# Fitting a minibinder to Perkinsus ribose 5-phosphate isomerase

How does a small protein grip a surface that is partly oily and partly charged? This site on Perkinsus ribose 5-phosphate isomerase mixes leucine, proline and methionine with arginine, histidine and aspartate. A binder must cover the greasy parts without leaving buried polar groups unpartnered.

Target sequence: MQSSEPDKLLFQPAAARLQKGLKLVFCSDHAGIDLKNEMINFVQTDLKAPEDCVIDVGCFSHDSVDYPDYAEKLGRKVMEIDDTTKCLGVAICGSGLGMSISANKVKGIRCGLCHGNYDARYLRMHNNGNVLAMGGRTTGVEIAKEILATFINTDFCGGRHQRRVDKISAIEQRD

Starting binder, 64 residues: MNLEEMSESQLRDLIALLRARVEAILDVEESNDGLSDEARAEAAAAKEALFRQIYQTTYVLYSR

Predicted structure:
């Protein structure tokens, strides 16, 4: 009874959004690749996402790579759509810190490193975050599933939060 | 009223209302540094109940 409550609360709404065409772009470095693959599997098998829903830009092996290369690929792909109701990104490295720093250098990206559902809720609700970052060495698979499902199924609030997002964008535009 | 009987626009309006209630609780917490631990726990529980309703309503909306 209690063990199935997160599935109904979080996973069902997330699955419904993926069925309606929300796309997810994934990236990782070598330290994040196992968690990235677990999250893709979760989305495709447990959430039953359509095949064209998942876009994986790498990396694809455990060979050492430089995470900023993949953060940039992901960020540019997310910005091709530039609509958080249609496309979100998921970036995973060892701690998530490097991915969040690097992704935020791509104009239009608002990436948040999330350690739990609270972070994922407010990244979406208040910041209109379009990229979730997680640490592959620091996040258990079951907690990562909850973070991702929360990120998928939480909408931006607008209102005063849009004004603040516009100020973030203005900083980015000036520099 | 049963969520499944509501129109799409009614479901979207309900989600907006529930989010506004979460925001109202956040505003009270932000403006009142003197809240007791009990009051903060009550606010947290109220927000969790609102998120449950938001997610349930979202599910009905996007399942159509």
């Amino acid at each position: 009874m209690q063990s199935s409550e997160p599935d109904k609360l979080l996973f069902q709404p997330a699955a419904a959004r993926l069925q309606k065409g929300l796309k997810l772009v994934f990236c990782s470095d070598h330290a994040g690749i196992d968690l990235k693959n677990e999250m893709i599997n979760f989305v495709q098998t447990d959430l039953k996402a359509p095949e064209d829903c998942v876009i994986d830009v790498g990396c694809f092996s455990h060979d050492s790579v430089d995470y900023p290369d993949y953060a940039e690929k992901l960020g540019r792909k997310v910005m091709e759509i530039d609509d958080t109701t249609k496309c979100l990104g998921v970036a995973i490295c060892g701690s998530g810190l490097g991915m969040s720093i690097s992704a935020n250098k791509v104009k239009g990206i608002r990436c948040g490193l999330c350690h739990g559902n609270y972070d994922a809720r407010y990244l979406r609700m208040h910041n209109n975050g379009n990229v979730l970052a997680m640490g592959g060495r620091t996040t258990g698979v079951e907690i990562a599933k909850e973070i991702l499902a929360t990120f998928i199924n939480t909408d931006f609030c607008g209102g005063r939060h849009q004004r603040r997002v516009d100020k973030i964008s203005a900083i980015e535009q000036r520099d | 009223m049963n969520l499944e009987e509501m129109s799409e626009s009614q479901l979207r309006d309900l989600i907006a209302l529930l989010r506004a209630r979460v925001e109202a609780i956040l505003d009270v917490e932000e403006s009142n540094d003197g809240l007791s631990d009990e009051a903060r726990a009550e606010a947290a529980a109220a927000k969790e109940a609102l998120f449950r309703q938001i997610y349930q309503t979202t599910y009905v909306l996007y399942s159509r």

The binder meets the site with two helices, and each mutant is compared with the working design, the best so far. Structures and outcomes alike are computed, with no lab measurement behind them.

## Glu23Arg, Leu26Phe, Glu48Val

Were the binder to carry Glu23Arg, Leu26Phe and Glu48Val, how would it fare?

Prediction: Likely far worse than the working design.

The binder's Glu23 forms a salt bridge with target Arg160 and hydrogen bonds with target His126 and His161. Its Leu26 touches target Tyr122, and its Glu48 pairs with target Arg121. No reliable pose emerges for the mutant, plausibly because both charge pairs are gone.

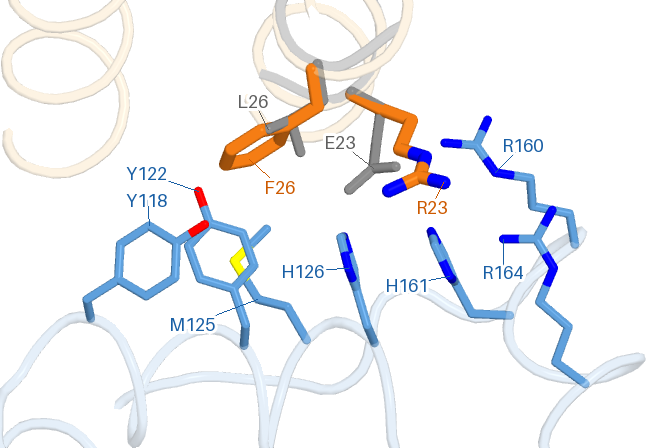
Glu23Arg and Leu26Phe overlaid on the earlier pose near target Tyr122 and Arg160, with old side chains gray, new ones orange and target residues blue. Dashes in these pictures mark polar contacts in a single prediction; the description keeps to bonds found in a majority of the models.

## Glu23Ala, Glu48Asp

We need at least the working design's performance. Does Glu23Ala with Glu48Asp clear that bar?

Prediction: No, it falls far short.

Alanine cannot replace the binder's Glu23 carboxylate, and aspartate keeps position 48 negative but may not reach target Arg121. The model cannot place this mutant with confidence.

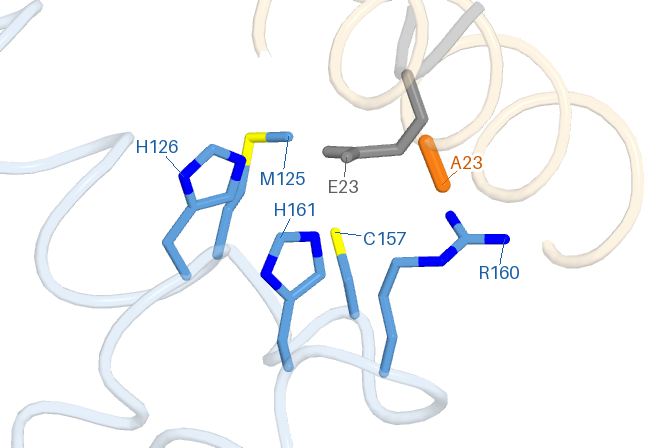
Glu23Ala near target His126, Arg160 and His161.

## Phe51Gln, Tyr59Ser

How do Phe51Gln and Tyr59Ser affect the binder?

Prediction: It probably underperforms by a wide margin.

The binder's Phe51 lies against target Arg121, Tyr122 and Met125, while its Tyr59 covers target Gln12, Pro13 and Ala16. Losing both rings presumably costs packing, and no dependable pose remains.

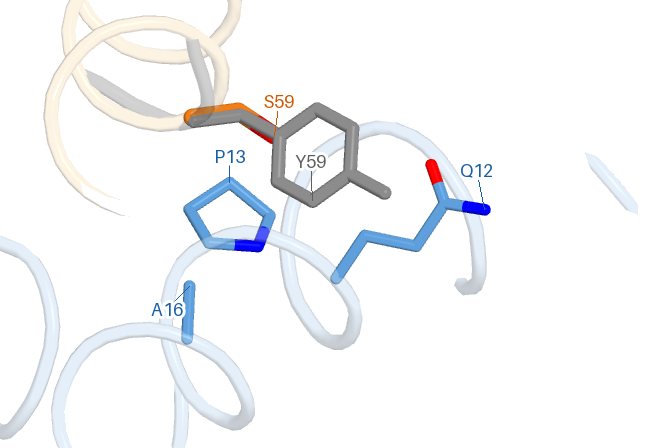
Tyr59Ser overlaid on the earlier pose beside target Gln12, Pro13 and Ala16.

## Tyr55Asp, Thr58Phe

Tyr55Asp with Thr58Phe: better, worse or equivalent?

Prediction: A much worse binder.

The binder's Tyr55 rests on target Leu9, Leu10 and Asn153 and hydrogen-bonds to target Arg121 and Thr154. Aspartate would put charge against those leucines, while phenylalanine adds bulk where the binder's Thr58 only grazes the target. The pose is unresolved.

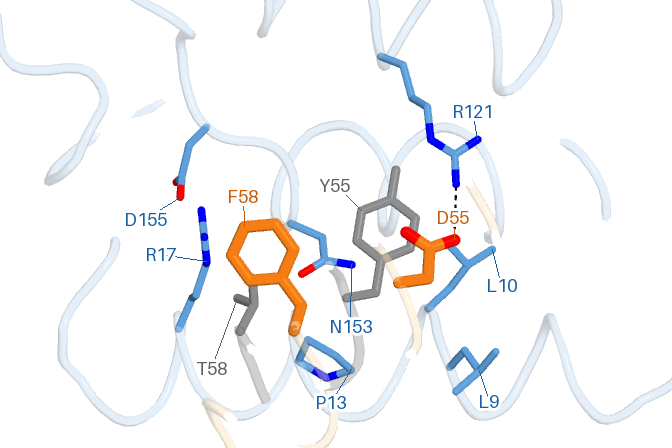
Tyr55Asp and Thr58Phe near target Leu9, Leu10, Pro13 and Asn153.

## Glu23Ser, Phe51His

How would a binder carrying Glu23Ser and Phe51His fare?

Prediction: Likely far worse.

Serine is short and uncharged, a poor partner for target Arg160. Histidine keeps a ring but offers target Met125 a more polar one. Either could explain the uncertain placement.

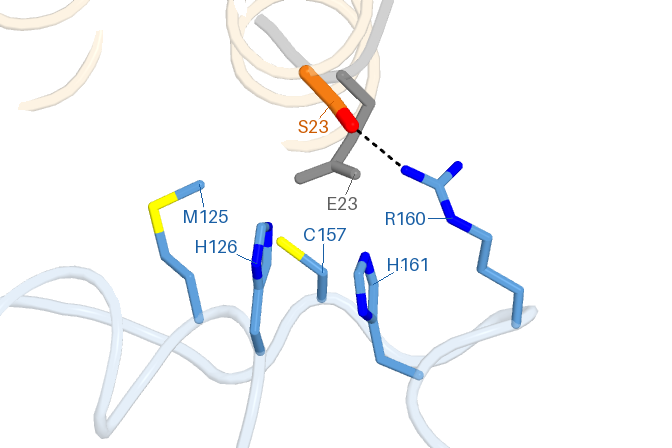
Glu23Ser near target His126, Arg160 and His161.

## Glu48Gln, Tyr55Ser

Does Glu48Gln with Tyr55Ser at least match the working design?

Prediction: No, it misses by a long way.

Glutamine keeps glutamate's shape without its charge attraction to target Arg121. Serine keeps a hydroxyl without the ring that covers the target's leucines. No convincing complex is found.

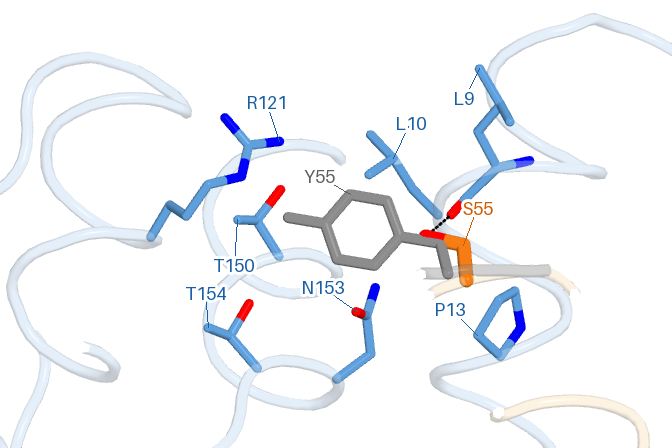
Tyr55Ser near target Leu9, Leu10 and Thr154.

## Ala49Thr, Thr58Phe, Tyr62Asp

What do Ala49Thr, Thr58Phe and Tyr62Asp do to the binder?

Prediction: It probably underperforms badly.

The binder's Ala49 has no lasting contact, but its Tyr62 lies along target Ala16, Arg17 and Lys20. Those basic residues have nonpolar stems that may prefer a ring to a short acid. With no trustworthy pose, crowding at binder position 58 is also possible.

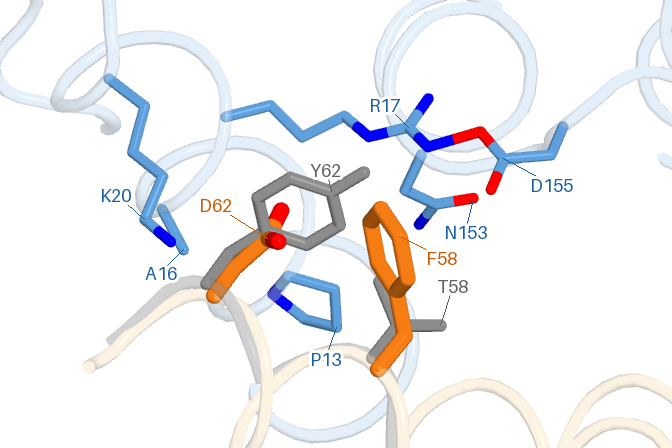
Tyr62Asp and Thr58Phe near target Pro13, Ala16, Arg17 and Lys20.

## Phe51Ser, Tyr59Asn

Is the Phe51Ser, Tyr59Asn mutant better, worse or equivalent?

Prediction: Much worse.

Small polar groups replace the rings over target Met125 and Pro13. The pose is again uncertain, consistent with a need for broad nonpolar cover at one or both positions.

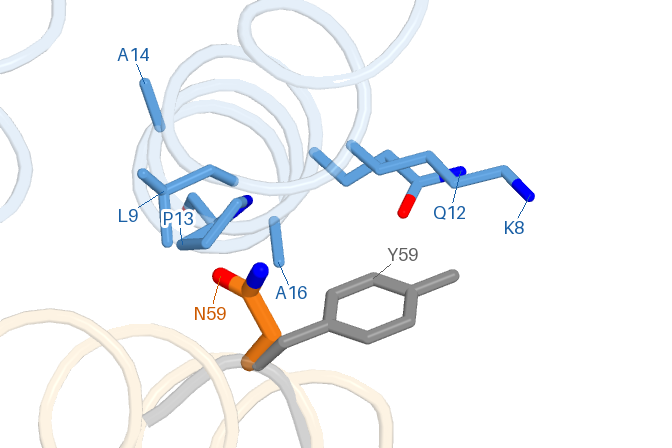
Tyr59Asn overlaid on the earlier pose near target Gln12, Pro13 and Ala16.

## Val22Phe, Tyr55Trp, Arg64Tyr

Were the binder to carry Val22Phe, Tyr55Trp and Arg64Tyr, how would it compare?

Prediction: Likely far worse.

The binder's Val22 only brushes target Tyr122 and Met125, and its Arg64 bonds to target Lys20 through the backbone. Tryptophan enlarges position 55 and drops its hydroxyl. No firm pose results, suggesting that aromatic bulk alone is not enough.

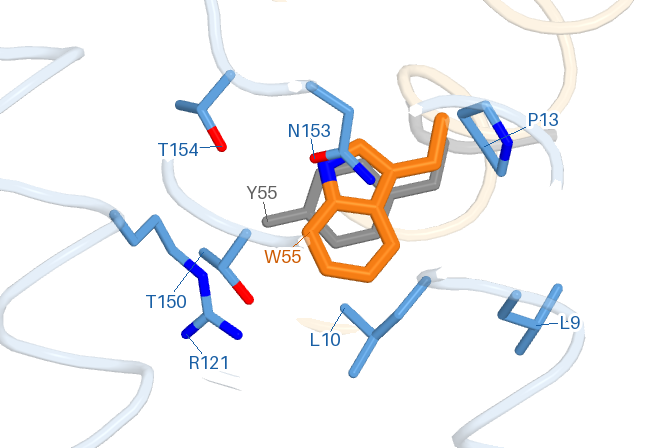
Tyr55Trp near target Leu9, Leu10, Arg121 and Thr154.

## Val22Trp, Tyr62Gln

Does Val22Trp with Tyr62Gln hold the working design's level?

Prediction: No, it falls far below.

Tryptophan may crowd target Tyr122 and Met125, while glutamine removes the flat face lying along target Arg17. Lacking a reliable structure, we cannot separate the two.

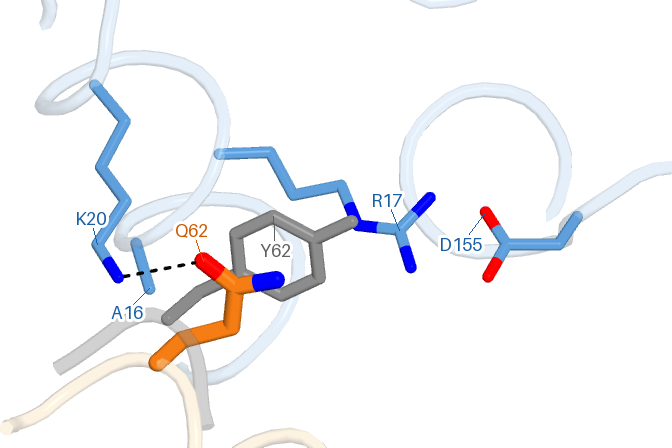
Tyr62Gln near target Ala16, Arg17 and Lys20.

## Glu23Lys, Tyr62His

How do Glu23Lys and Tyr62His affect the design?

Prediction: It probably underperforms severely.

Lysine puts positive charge where target Arg160 had a negative partner, and histidine offers a smaller ring to target Ala16 and Arg17. The mutant finds no settled position.

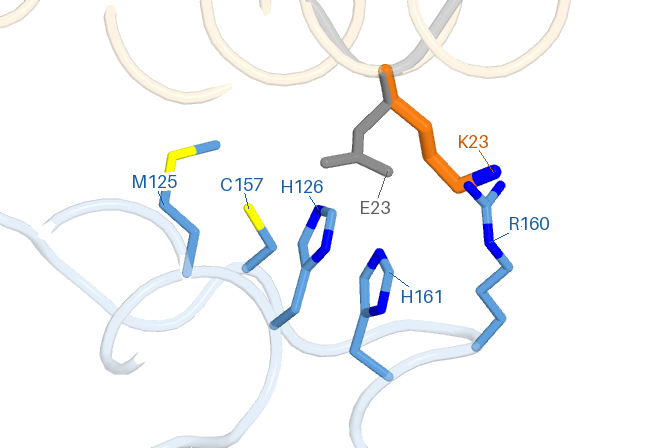
Glu23Lys overlaid on the earlier pose near target His126, Arg160 and His161.

## Leu26Asp, Thr58Val

Leu26Asp with Thr58Val: better, worse or equivalent?

Prediction: A better binder.

The binder's Asp26 keeps leucine's contact with target Tyr122 and adds a hydrogen bond to it. Valine swaps threonine's hydroxyl for a methyl and now packs against target Arg17, perhaps because it is greasier at nearly the same size. Either change may be responsible, and both enter the working design.

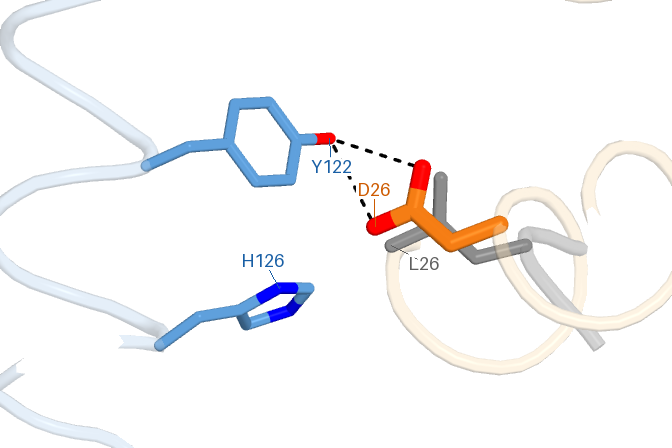
Leu26Asp beside target Tyr122 and His126.

## Phe51Gln, Tyr59Asn, Tyr62Glu

How would the new working design fare with Phe51Gln, Tyr59Asn and Tyr62Glu?

Prediction: Likely far worse.

The rings against target Met125, Pro13 and Arg17 all give way to polar groups, and no credible pose survives. Any attraction between the new glutamate and target Arg17 or Lys20 seems insufficient to compensate.

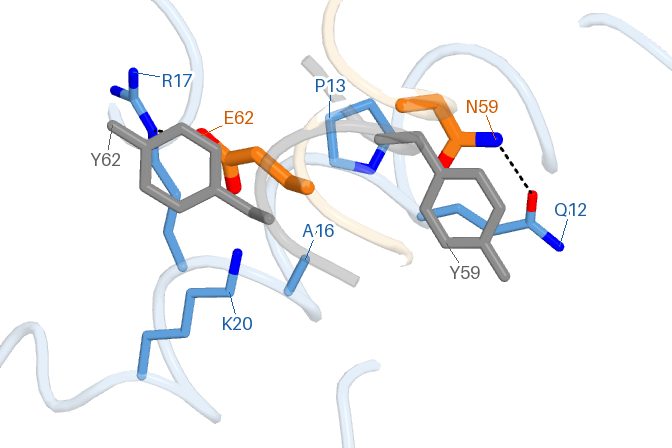
Tyr62Glu and Tyr59Asn near target Pro13, Ala16, Arg17 and Lys20.

## Glu23Lys, Lys47Ala

Does Glu23Lys with Lys47Ala clear the working design's bar?

Prediction: No, it falls far short.

The binder's Lys47 hardly reaches target Tyr122, so the charge reversal facing target Arg160 is the likelier cause, though the pose is too uncertain to confirm it.

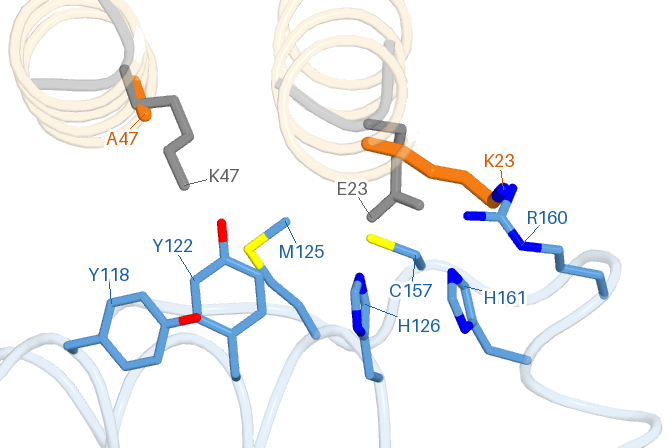
Glu23Lys and Lys47Ala overlaid on the earlier pose near target Tyr122 and Arg160.

## Glu8Asp, Arg19Gln, Ala24Tyr

What do Glu8Asp, Arg19Gln and Ala24Tyr do to the binder?

Prediction: It probably outperforms the working design by a wide margin.

Binder position 19 trades a salt bridge with target Asp155 for packing against target Met125 and Cys157. Binder positions 8 and 24 make no lasting contact before or after. The binder's Val58 gains target Pro13, while its Tyr55 loses the hydrogen bond to target Arg121. Glutamine may fit more snugly, but these contacts do not fully explain the gain. All three changes are kept.

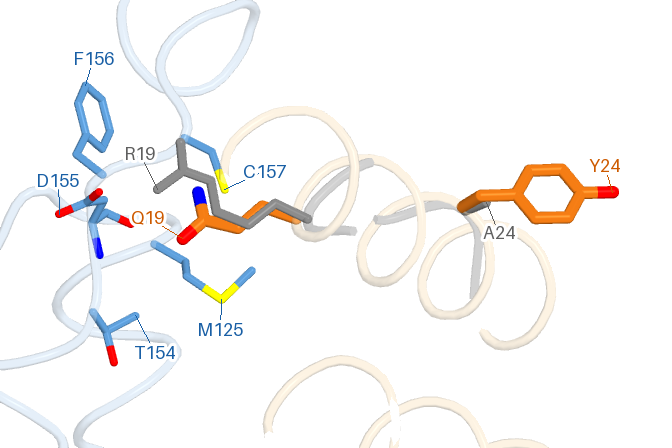
Arg19Gln and Ala24Tyr, with target Met125, Asp155 and Cys157.

## Tyr55Ser, Val58Leu, Tyr59Phe

Tyr55Ser, Val58Leu and Tyr59Phe together: better, worse or equivalent?

Prediction: A much worse binder.

Serine retains target Leu9 but loses Leu10, Asn153 and the Thr154 hydrogen bond. Leucine loses target Arg17, and phenylalanine shifts from target Pro13 and Ala16 toward Leu9. The binder's Asp26 gains target His126 and its Glu30 gains target Arg160, but its Gln19 packing and Glu48 salt bridge disappear, suggesting a shifted interface.

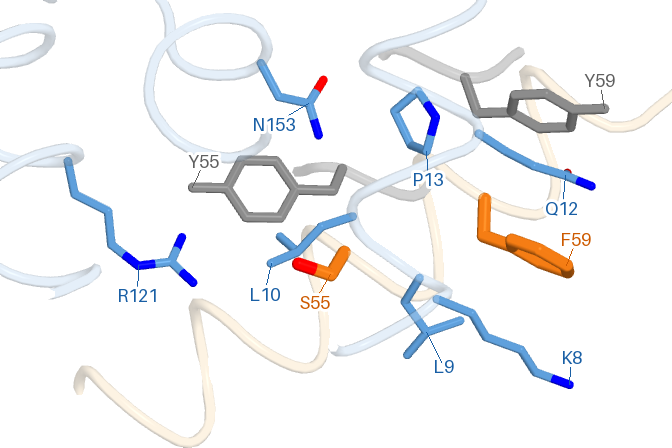
Tyr55Ser and Tyr59Phe near target Leu9, Leu10, Gln12 and Pro13.

## Gln19Ala, Asp27Glu, Glu48Ala

Were the binder to carry Gln19Ala, Asp27Glu and Glu48Ala, how would it fare?

Prediction: Likely far worse.

The alanines give up packing on target Met125 and Cys157 and the salt bridge to target Arg121. The longer acid at binder position 27 leaves target Arg160 to hydrogen-bond with target Tyr122 and His126 and touch Met125. These new contacts apparently cannot repay the losses.

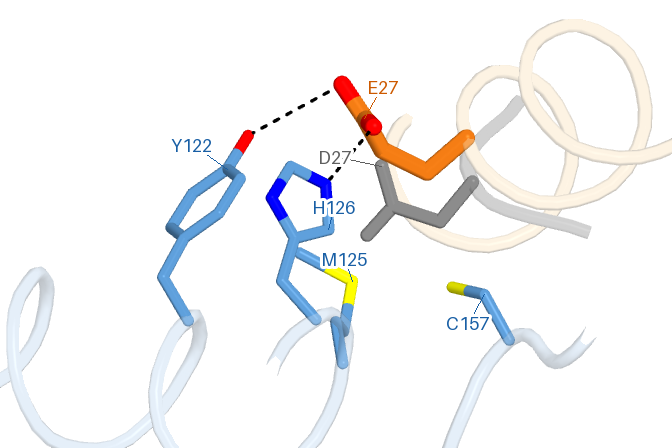
Asp27Glu near target Tyr122, Met125 and His126, with the old binder overlaid on the new pose.

## What this target wants

The best design carries Glu8Asp, Arg19Gln, Ala24Tyr, Leu26Asp and Thr58Val. It is predicted to be far better than the start, with a confidently modelled interface.

Final sequence: MNLEEMSDSQLRDLIALLQARVEYIDDVEESNDGLSDEARAEAAAAKEALFRQIYQTVYVLYSR

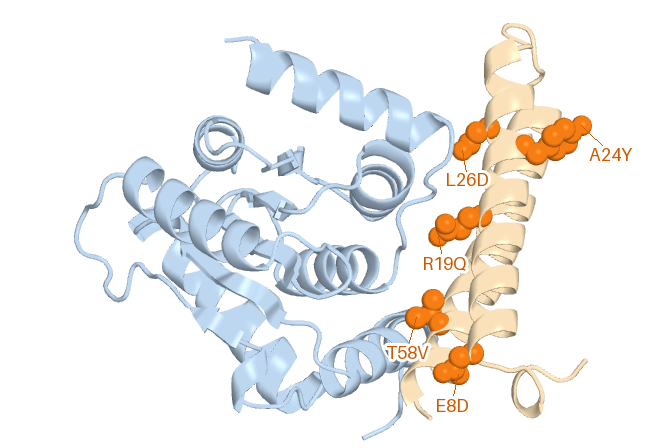
The final complex, with the target pale blue, the binder pale orange and side chains that differ from the start as orange spheres.

No change is tested alone, so each position's role is an inference. On the binder's first helix, the predictions favor acids: Glu23 and Asp27 facing target Arg160, and Asp26 bonding to target Tyr122. Beside them, neutral Gln19 and compact Val22 cover target Met125.

On the second helix, they favor Glu48 opposite target Arg121 and a run of aromatic rings: Phe51 on target Met125, Tyr55 on target Leu9 and Leu10 with a hydrogen bond to Thr154, Tyr59 on target Pro13, and Tyr62 along target Arg17. Small, nonpolar Val58 fits among them.

The predictions argue against removing or reversing the binder's negative charges facing the target's arginines, trading its rings for small or polar groups, and adding bulk at binder positions 22, 55 or 58.